Mutating a nanobody against ribosome maturation factor RimM

The target was ribosome maturation factor RimM from Micrococcaceae.

Target sequence: MRLQVARIGKPHGIRGEVTVQVLTDVPDDRFAPGEVLHVIDGPVKTLTVTKSRWNKTILLVDFAEIKDRNMAETFRQAHLEIEVTGEEESASDEWYEHELLDLKVIHDGKQVGVITALRTNPAQDLLVFKDLNGEEVYLPFVDEFVPDVDPEAGTVTITPPAGLLELNQGEEEK

Starting nanobody, numbered sequentially along the chain: QVQLVESGGGLVQAGGSLRLSCAASGSISSFLMTGWYRQAPGKQRELVAAINIHGRIYYADSVKGRFTLSRDNAKNTVYLQMNSLKPEDTAVYYCNVLLYGLYWGQGTQVTVSS

Computed backbone of the complex, before any changes:
Amino acid sequence: MRLQVARIGKPHGIRGEVTVQVLTDVPDDRFAPGEVLHVIDGPVKTLTVTKSRWNKTILLVDFAEIKDRNMAETFRQAHLEIEVTGEEESASDEWYEHELLDLKVIHDGKQVGVITALRTNPAQDLLVFKDLNGEEVYLPFVDEFVPDVDPEAGTVTITPPAGLLELNQGEEEK
Amino acid sequence: QVQLVESGGGLVQAGGSLRLSCAASGSISSFLMTGWYRQAPGKQRELVAAINIHGRIYYADSVKGRFTLSRDNAKNTVYLQMNSLKPEDTAVYYCNVLLYGLYWGQGTQVTVSS
Repeated sequence: MRLQVARIGKPHGIRGEVTVQVLTDVPDDRFAPGEVLHVIDGPVKTLTVTKSRWNKTILLVDFAEIKDRNMAETFRQAHLEIEVTGEEESASDEWYEHELLDLKVIHDGKQVGVITALRTNPAQDLLVFKDLNGEEVYLPFVDEFVPDVDPEAGTVTITPPAGLLELNQGEEEK
Repeated sequence: QVQLVESGGGLVQAGGSLRLSCAASGSISSFLMTGWYRQAPGKQRELVAAINIHGRIYYADSVKGRFTLSRDNAKNTVYLQMNSLKPEDTAVYYCNVLLYGLYWGQGTQVTVSS
């Protein structure tokens, strides 16, 4: 099971240090020296943290495999993931896609759909579910819209913006 | 941050027509939902019409057949054509988009006289 922990930004300096957009609530643990991260959409499979530091609100990370600025540029926009076990996953505060799949989506006490995906993008994670008519609904995965996730009950409770659910019953744009 | 600017409101006699426009600072084809809400004095804000990222359009029952929502992706503008207007349609009309959260315009007044 893999968890997203960062997206690589721009090179910093000439030695291969990079900025990262942090996607984890425990960055000091995930980017500690010696940690090995999986690379998605990058030129190599893994990166090994040699050190990390904060520059104000920006996390800067030095990786053993990235030796200079030119190489660092090839990782721009790549995503970093870690491998976790089932036990570690169970102890996490974050929700992962496999924990959400097939959960019943509840709105106002009634089932309105079933979770089919968690879509990650640079700006916002999206909860994806199929409504009772088989149409896809995209919902920003934030507390305002998703106040409760209960895997034991098999449910995700949503408070979507007015209109979002009704739109799949609407007319096609001409 | 998304900026929304509504225009096209005004005073019209019952049976008349108005066309509302909402210009967005971002690409409207990427919004999860774009639409129009209205709020009459002393009432709660209500959904009038909306379009989702898949191109599906919803209309409130009270406006169905009279109002038409459309968009021009090249101009990043959403339109609400309001025909056969009634005094009950009098309200402030707000453009709204869903992207990272909900974003609202400042509103435009529509007043329908009998």

All structures and binding effects described here are computed predictions that only experiments could confirm.

The first candidate, N52G in the binder's CDR2, was predicted to be beneficial. The asparagine had packed against target L167 and hydrogen-bonded to target N168, whereas glycine only grazed L167. Binder A50 also lost L167, but binder M33 and Y37 gained packing against target P161 and A162. Removing the side chain may have let the neighbouring surface settle more snugly, which could outweigh a hydrogen bond. This became the baseline.

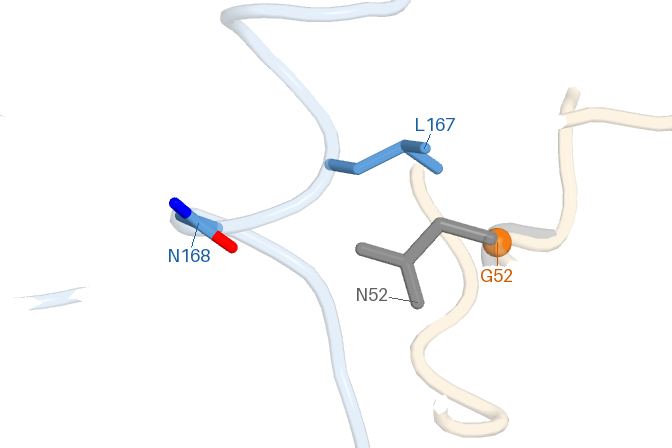
N52G near target L167 and N168, with the old side chain in gray, the new one in orange and target residues in blue. Dashes in these pictures mark polar contacts in a single prediction; some don't hold up in repeat predictions, and the text doesn't count them.

With H54N+G55R, also in CDR2, the modelled interface improved. Binder position 54 traded packing on target Y138 for a hydrogen bond to N168, giving that amide a side-chain partner again. R55 kept glycine's backbone hydrogen bond to target E173, and binder R56 gained packing on target G170. An arginine plausibly suits this acidic tail, although neither mutation was tested alone. Both joined the baseline.

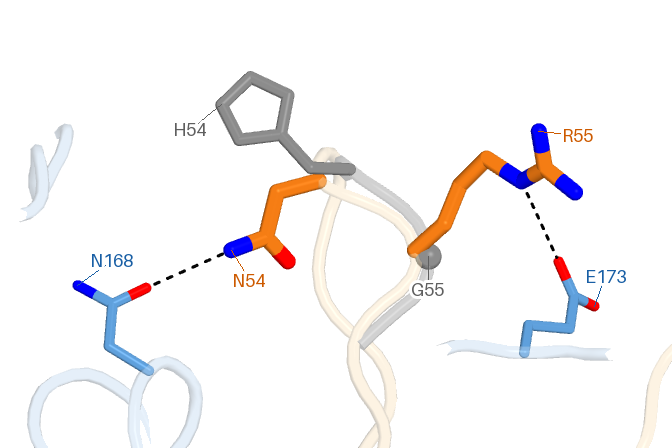
H54N+G55R near target N168 and E173, with the old binder superposed on the new pose.

G52M was expected to reduce affinity sharply. Where glycine had sat lightly against target L167, methionine left the binder without a reliable docking position. There were no new contacts to interpret, but a long side chain probably could not fit there. The baseline kept its glycine.

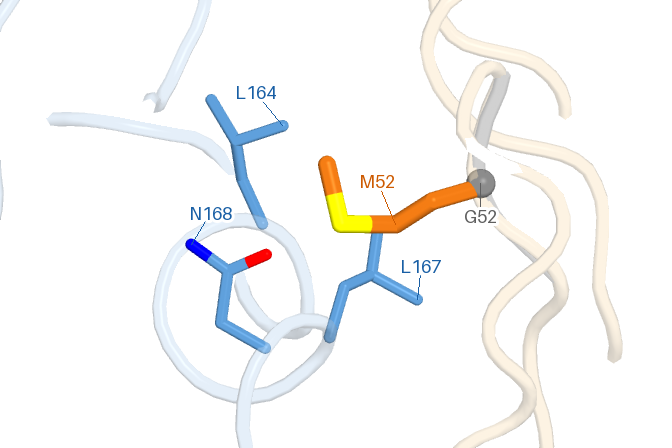
G52M placed on the earlier pose, near target L164, L167 and N168.

Predicted affinity was much lower for I51L+L98W, which was discarded. In CDR2, leucine still packed on target E173. In CDR3, L98 had touched a hydrophobic cluster of target P140, F145, P161 and L164, and tryptophan reached only the first two. The binder shifted, with its S30 and I53 meeting target T48 and T50, and its R55 forming a salt bridge to target D62. The indole may have been too bulky for the cluster, though I51L could have contributed.

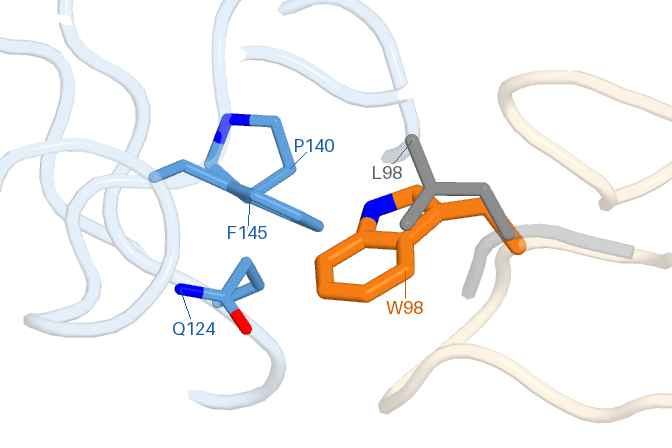
L98W near target Q124, P140 and F145, with the old binder superposed on the new pose.

The CDR1 mutation L32Y was predicted to be deleterious. Leucine had packed on target P140, while tyrosine lay against L126 and Y138 and hydrogen-bonded to R119. Binder Y100 picked up target N121, but binder M33 lost target P161 and G163, and binder L98 lost F145. The new peripheral contacts seemed to come at the expense of central packing, and leucine stayed.

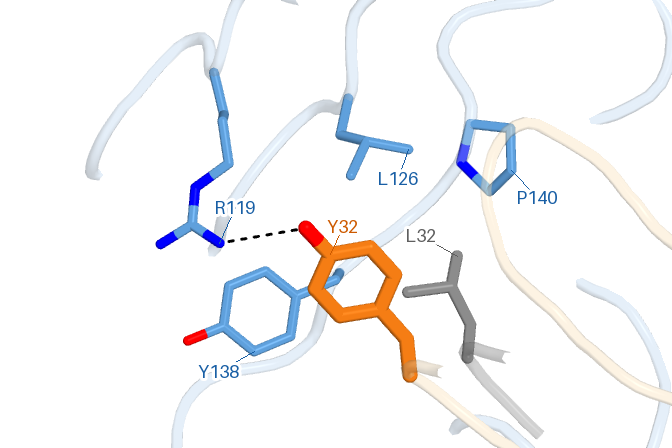
L32Y among target R119, L126, Y138 and P140.

For G52D, the modelled interface deteriorated severely. The glancing contact between glycine and target L167 gave way to a complex with no dependable pose. Aspartate would bring both bulk and negative charge next to a leucine and an acidic stretch of the target, a likely mismatch. The baseline was unchanged.

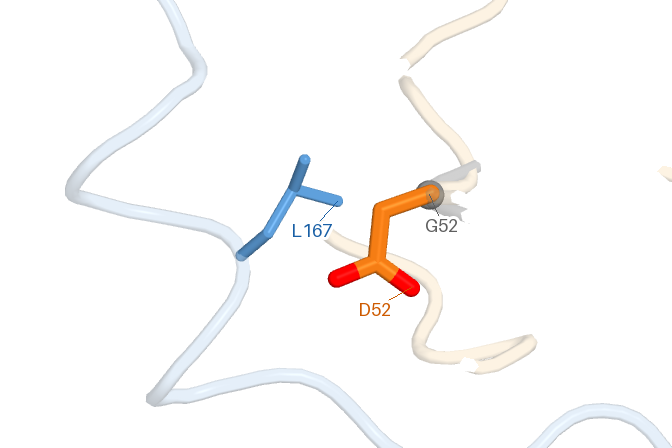
G52D beside target L167.

Y58E+L98R was expected to reduce affinity greatly and was also set aside. Binder Y58 had rested on target E166, L167 and Q169, and binder L98 on the hydrophobic cluster, but the variant could not be placed with confidence. Glutamate might be repelled by E166, and arginine would be costly to bury among nonpolar residues. Either could account for the result.

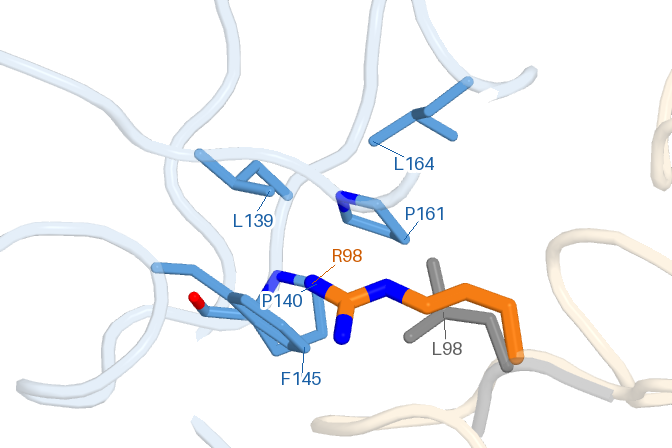
L98R placed on the earlier pose, near target L139, P140, F145, P161 and L164.

I57T, in CDR2, gave much lower predicted affinity. Threonine preserved isoleucine's backbone hydrogen bond to target E171 and its packing on E173, and even added a hydrogen bond to the E171 backbone. Elsewhere, binder L47 lost target G163 and binder Y58 lost L167. Isoleucine may help seat this part of the binder, although the local contacts hardly explained so large a drop. I57 was retained.

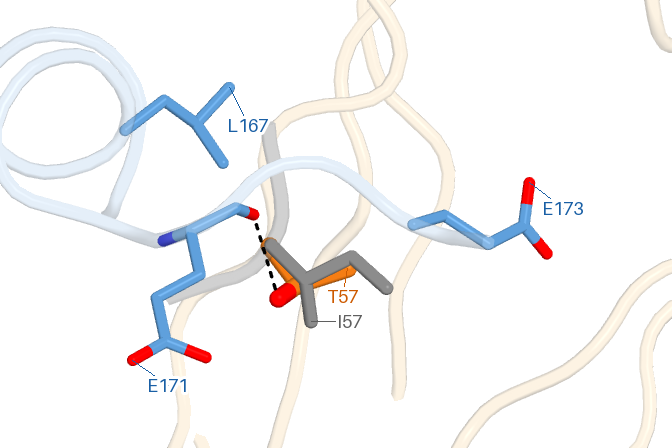
I57T near target L167, E171 and E173.

The pair I51L+G52R was predicted to be strongly deleterious. In the baseline these residues touched target E173 and L167, respectively, but with the mutations no credible pose emerged. Crowding by arginine would fit the earlier results at position 52, though the leucine's share could not be separated. Neither mutation was kept.

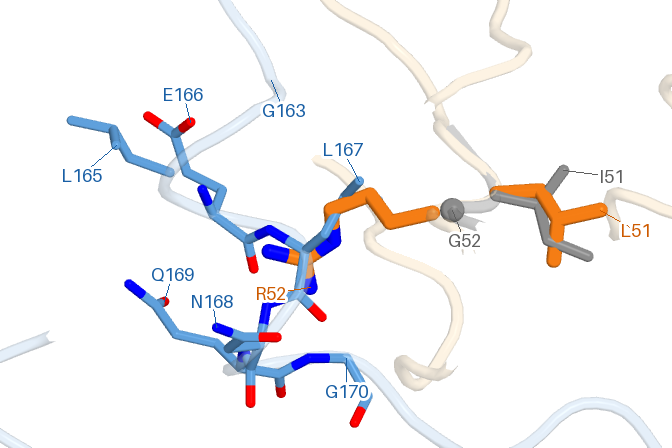
I51L+G52R placed on the earlier pose, near target G163 and the stretch from L165 to G170.

M33V in CDR1 made the modelled interface deteriorate markedly. Methionine had spanned target P161, G163, L164 and L167, whereas valine reached only the two leucines. The pose moved, and binder R56 exchanged packing on target G170 for a hydrogen bond to its backbone. A short, branched side chain apparently could not cover the surface that flexible methionine did, so M33 remained.

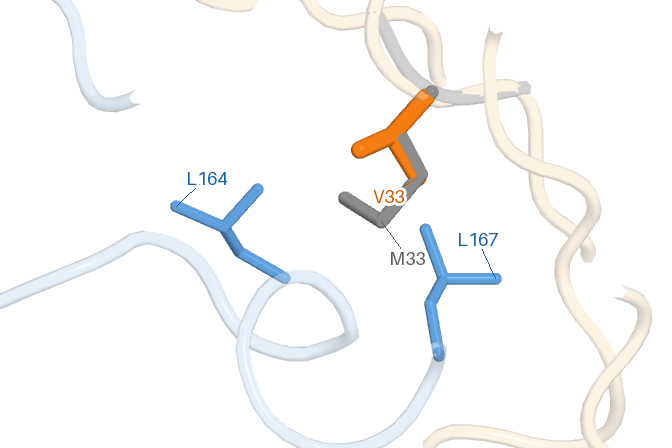
M33V against target L164 and L167, with the old binder superposed on the new pose.

Predicted affinity fell with R55V+L99V, leaving the baseline as it was. Binder V55 maintained the backbone hydrogen bond to target E173, and position 99 in CDR3 only brushed target P140 with either residue. The binder shifted, and its R56 gained a hydrogen bond to the target G170 backbone. Losing a positive charge near the acidic tail might have mattered, but the contacts did not identify a cause.

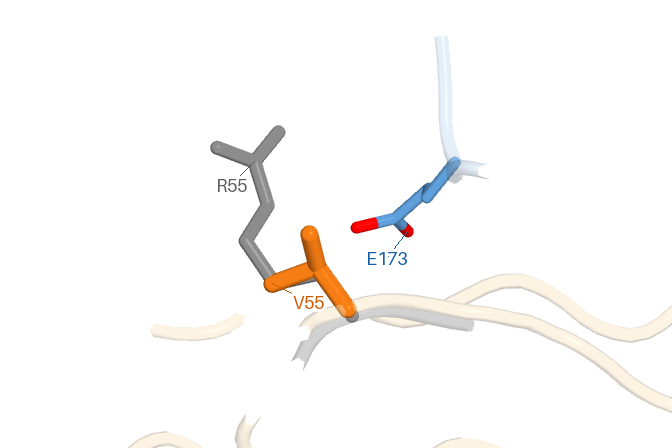
R55V beside target E173.

I57H+Y100T was expected to reduce affinity substantially and was not carried forward. Histidine retained isoleucine's contacts with target E171 and E173. In CDR3, Y100 had packed on target M1, L3, A123 and Q124, while threonine only skimmed A123, Q124 and P140. The pose shifted, binder L47 lost target G163, and binder R56 hydrogen-bonded to the target G170 backbone. Losing the broad aromatic ring was a plausible cause, but position 57 had already appeared sensitive.

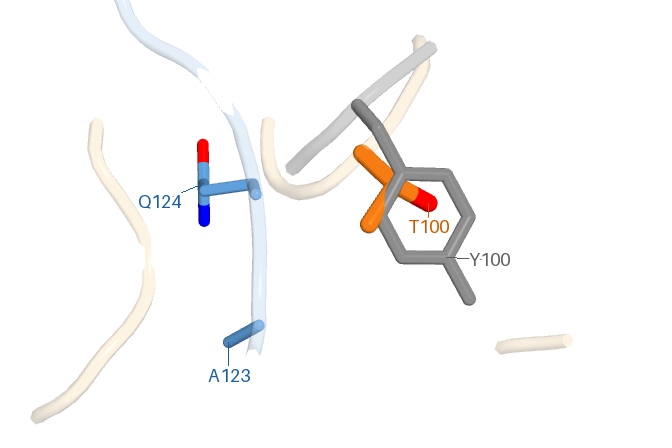
Y100T near target A123 and Q124, with the old binder superposed on the new pose.

Y58T in CDR2 was expected to enhance affinity. Threonine kept tyrosine's packing on target E166 and L167 while giving up Q169. The pose adjusted, and binder Y59 came to rest on target E171. A compact, uncharged side chain may have covered the short target helix well enough while letting the adjacent residue approach the tail. The mutation entered the baseline.

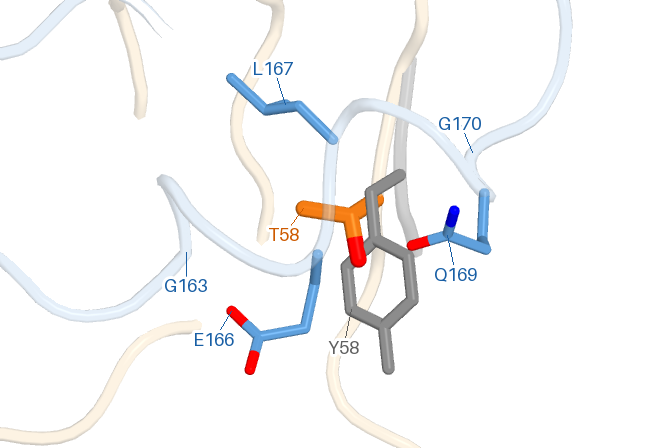
Y58T near target G163, E166, L167, Q169 and G170.

With I51A, predicted affinity dropped steeply. Isoleucine had packed on target E173, and alanine made only a faint contact with L167. In the binder's framework, R71 lost its packing on E173 and L47 lost target G163. The isoleucine probably helped form the ledge supporting E173, and it stayed in the baseline.

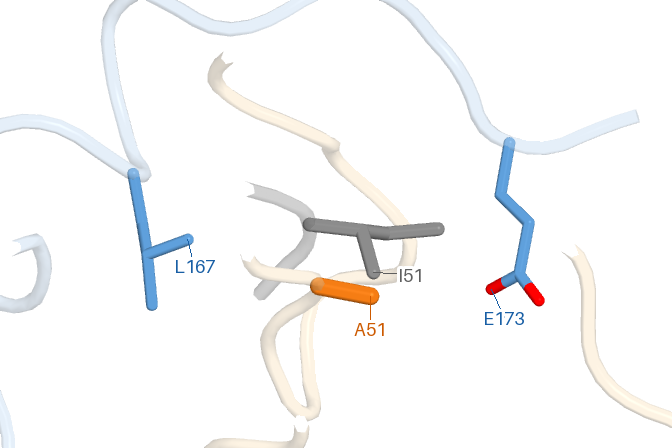
I51A near target L167 and E173.

G52N+I57L was predicted to be highly deleterious and was rejected. Asparagine recovered its packing on target L167 and hydrogen bond to N168, binder A50 regained L167, and leucine kept isoleucine's contacts with target E171 and E173. However, the pose shifted, binder M33 and L47 both lost target G163, and binder R56 lost its packing on G170. This was consistent with a side chain at 52 disturbing the wider fit, though I57L may have shared responsibility.

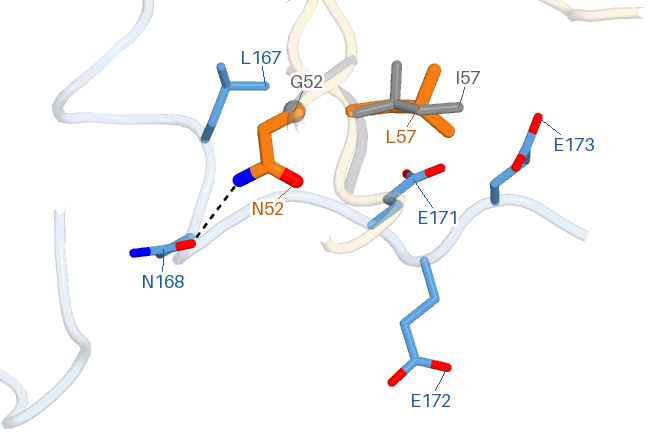
G52N+I57L near target L167, N168, E171, E172 and E173.

The best design was therefore N52G+H54N+G55R+Y58T, with all four mutations in CDR2. Its predicted affinity was much higher than that of the starting nanobody, and its interface was modelled with confidence, including a salt bridge from binder R55 to target E173.

Final sequence: QVQLVESGGGLVQAGGSLRLSCAASGSISSFLMTGWYRQAPGKQRELVAAIGINRRITYADSVKGRFTLSRDNAKNTVYLQMNSLKPEDTAVYYCNVLLYGLYWGQGTQVTVSS

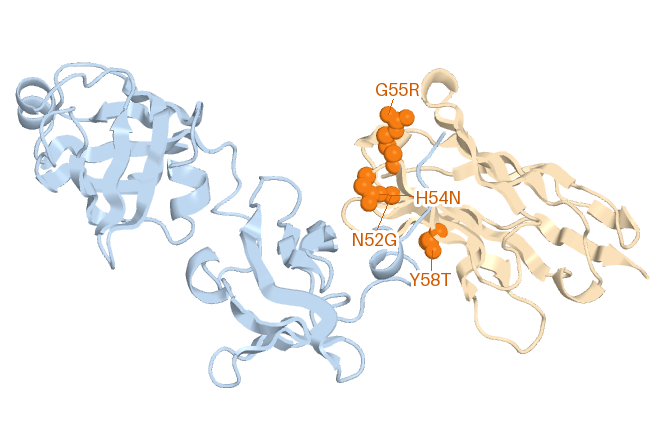
The final complex, with the target in pale blue, the binder in pale orange and the side chains that differ from the start as orange spheres.

Overall, the predictions favored a binder that covered two adjoining target surfaces. The hydrophobic one, formed by target P140, F145, P161, L164 and L167, suited a long, flexible methionine at binder position 33 and leucines at 32, 98 and 102. At its edges, binder Y37 hydrogen-bonded to the target A162 backbone, binder L47 touched G163, and binder Y100 covered A123 and Q124. The acidic tail, target N168 to E173, was held by backbone hydrogen bonds from binder positions 55 and 57, packing from isoleucines at 51 and 57, and salt bridges from arginines at 55 and 71. Binder N54 and R56 supplied hydrogen bonds to target N168.

Between these surfaces, the predictions favored glycine at binder position 52 and a compact threonine at 58. They argued against every side chain tried at 52, shortening 33 or 51, replacing I57, and tyrosine at 32. Bulk or charge at 98 and a small residue at 100 also looked unfavorable, although these were tested only in pairs. In these models, an extra hydrogen bond was seldom worth losing the close fit around target P161 to L167.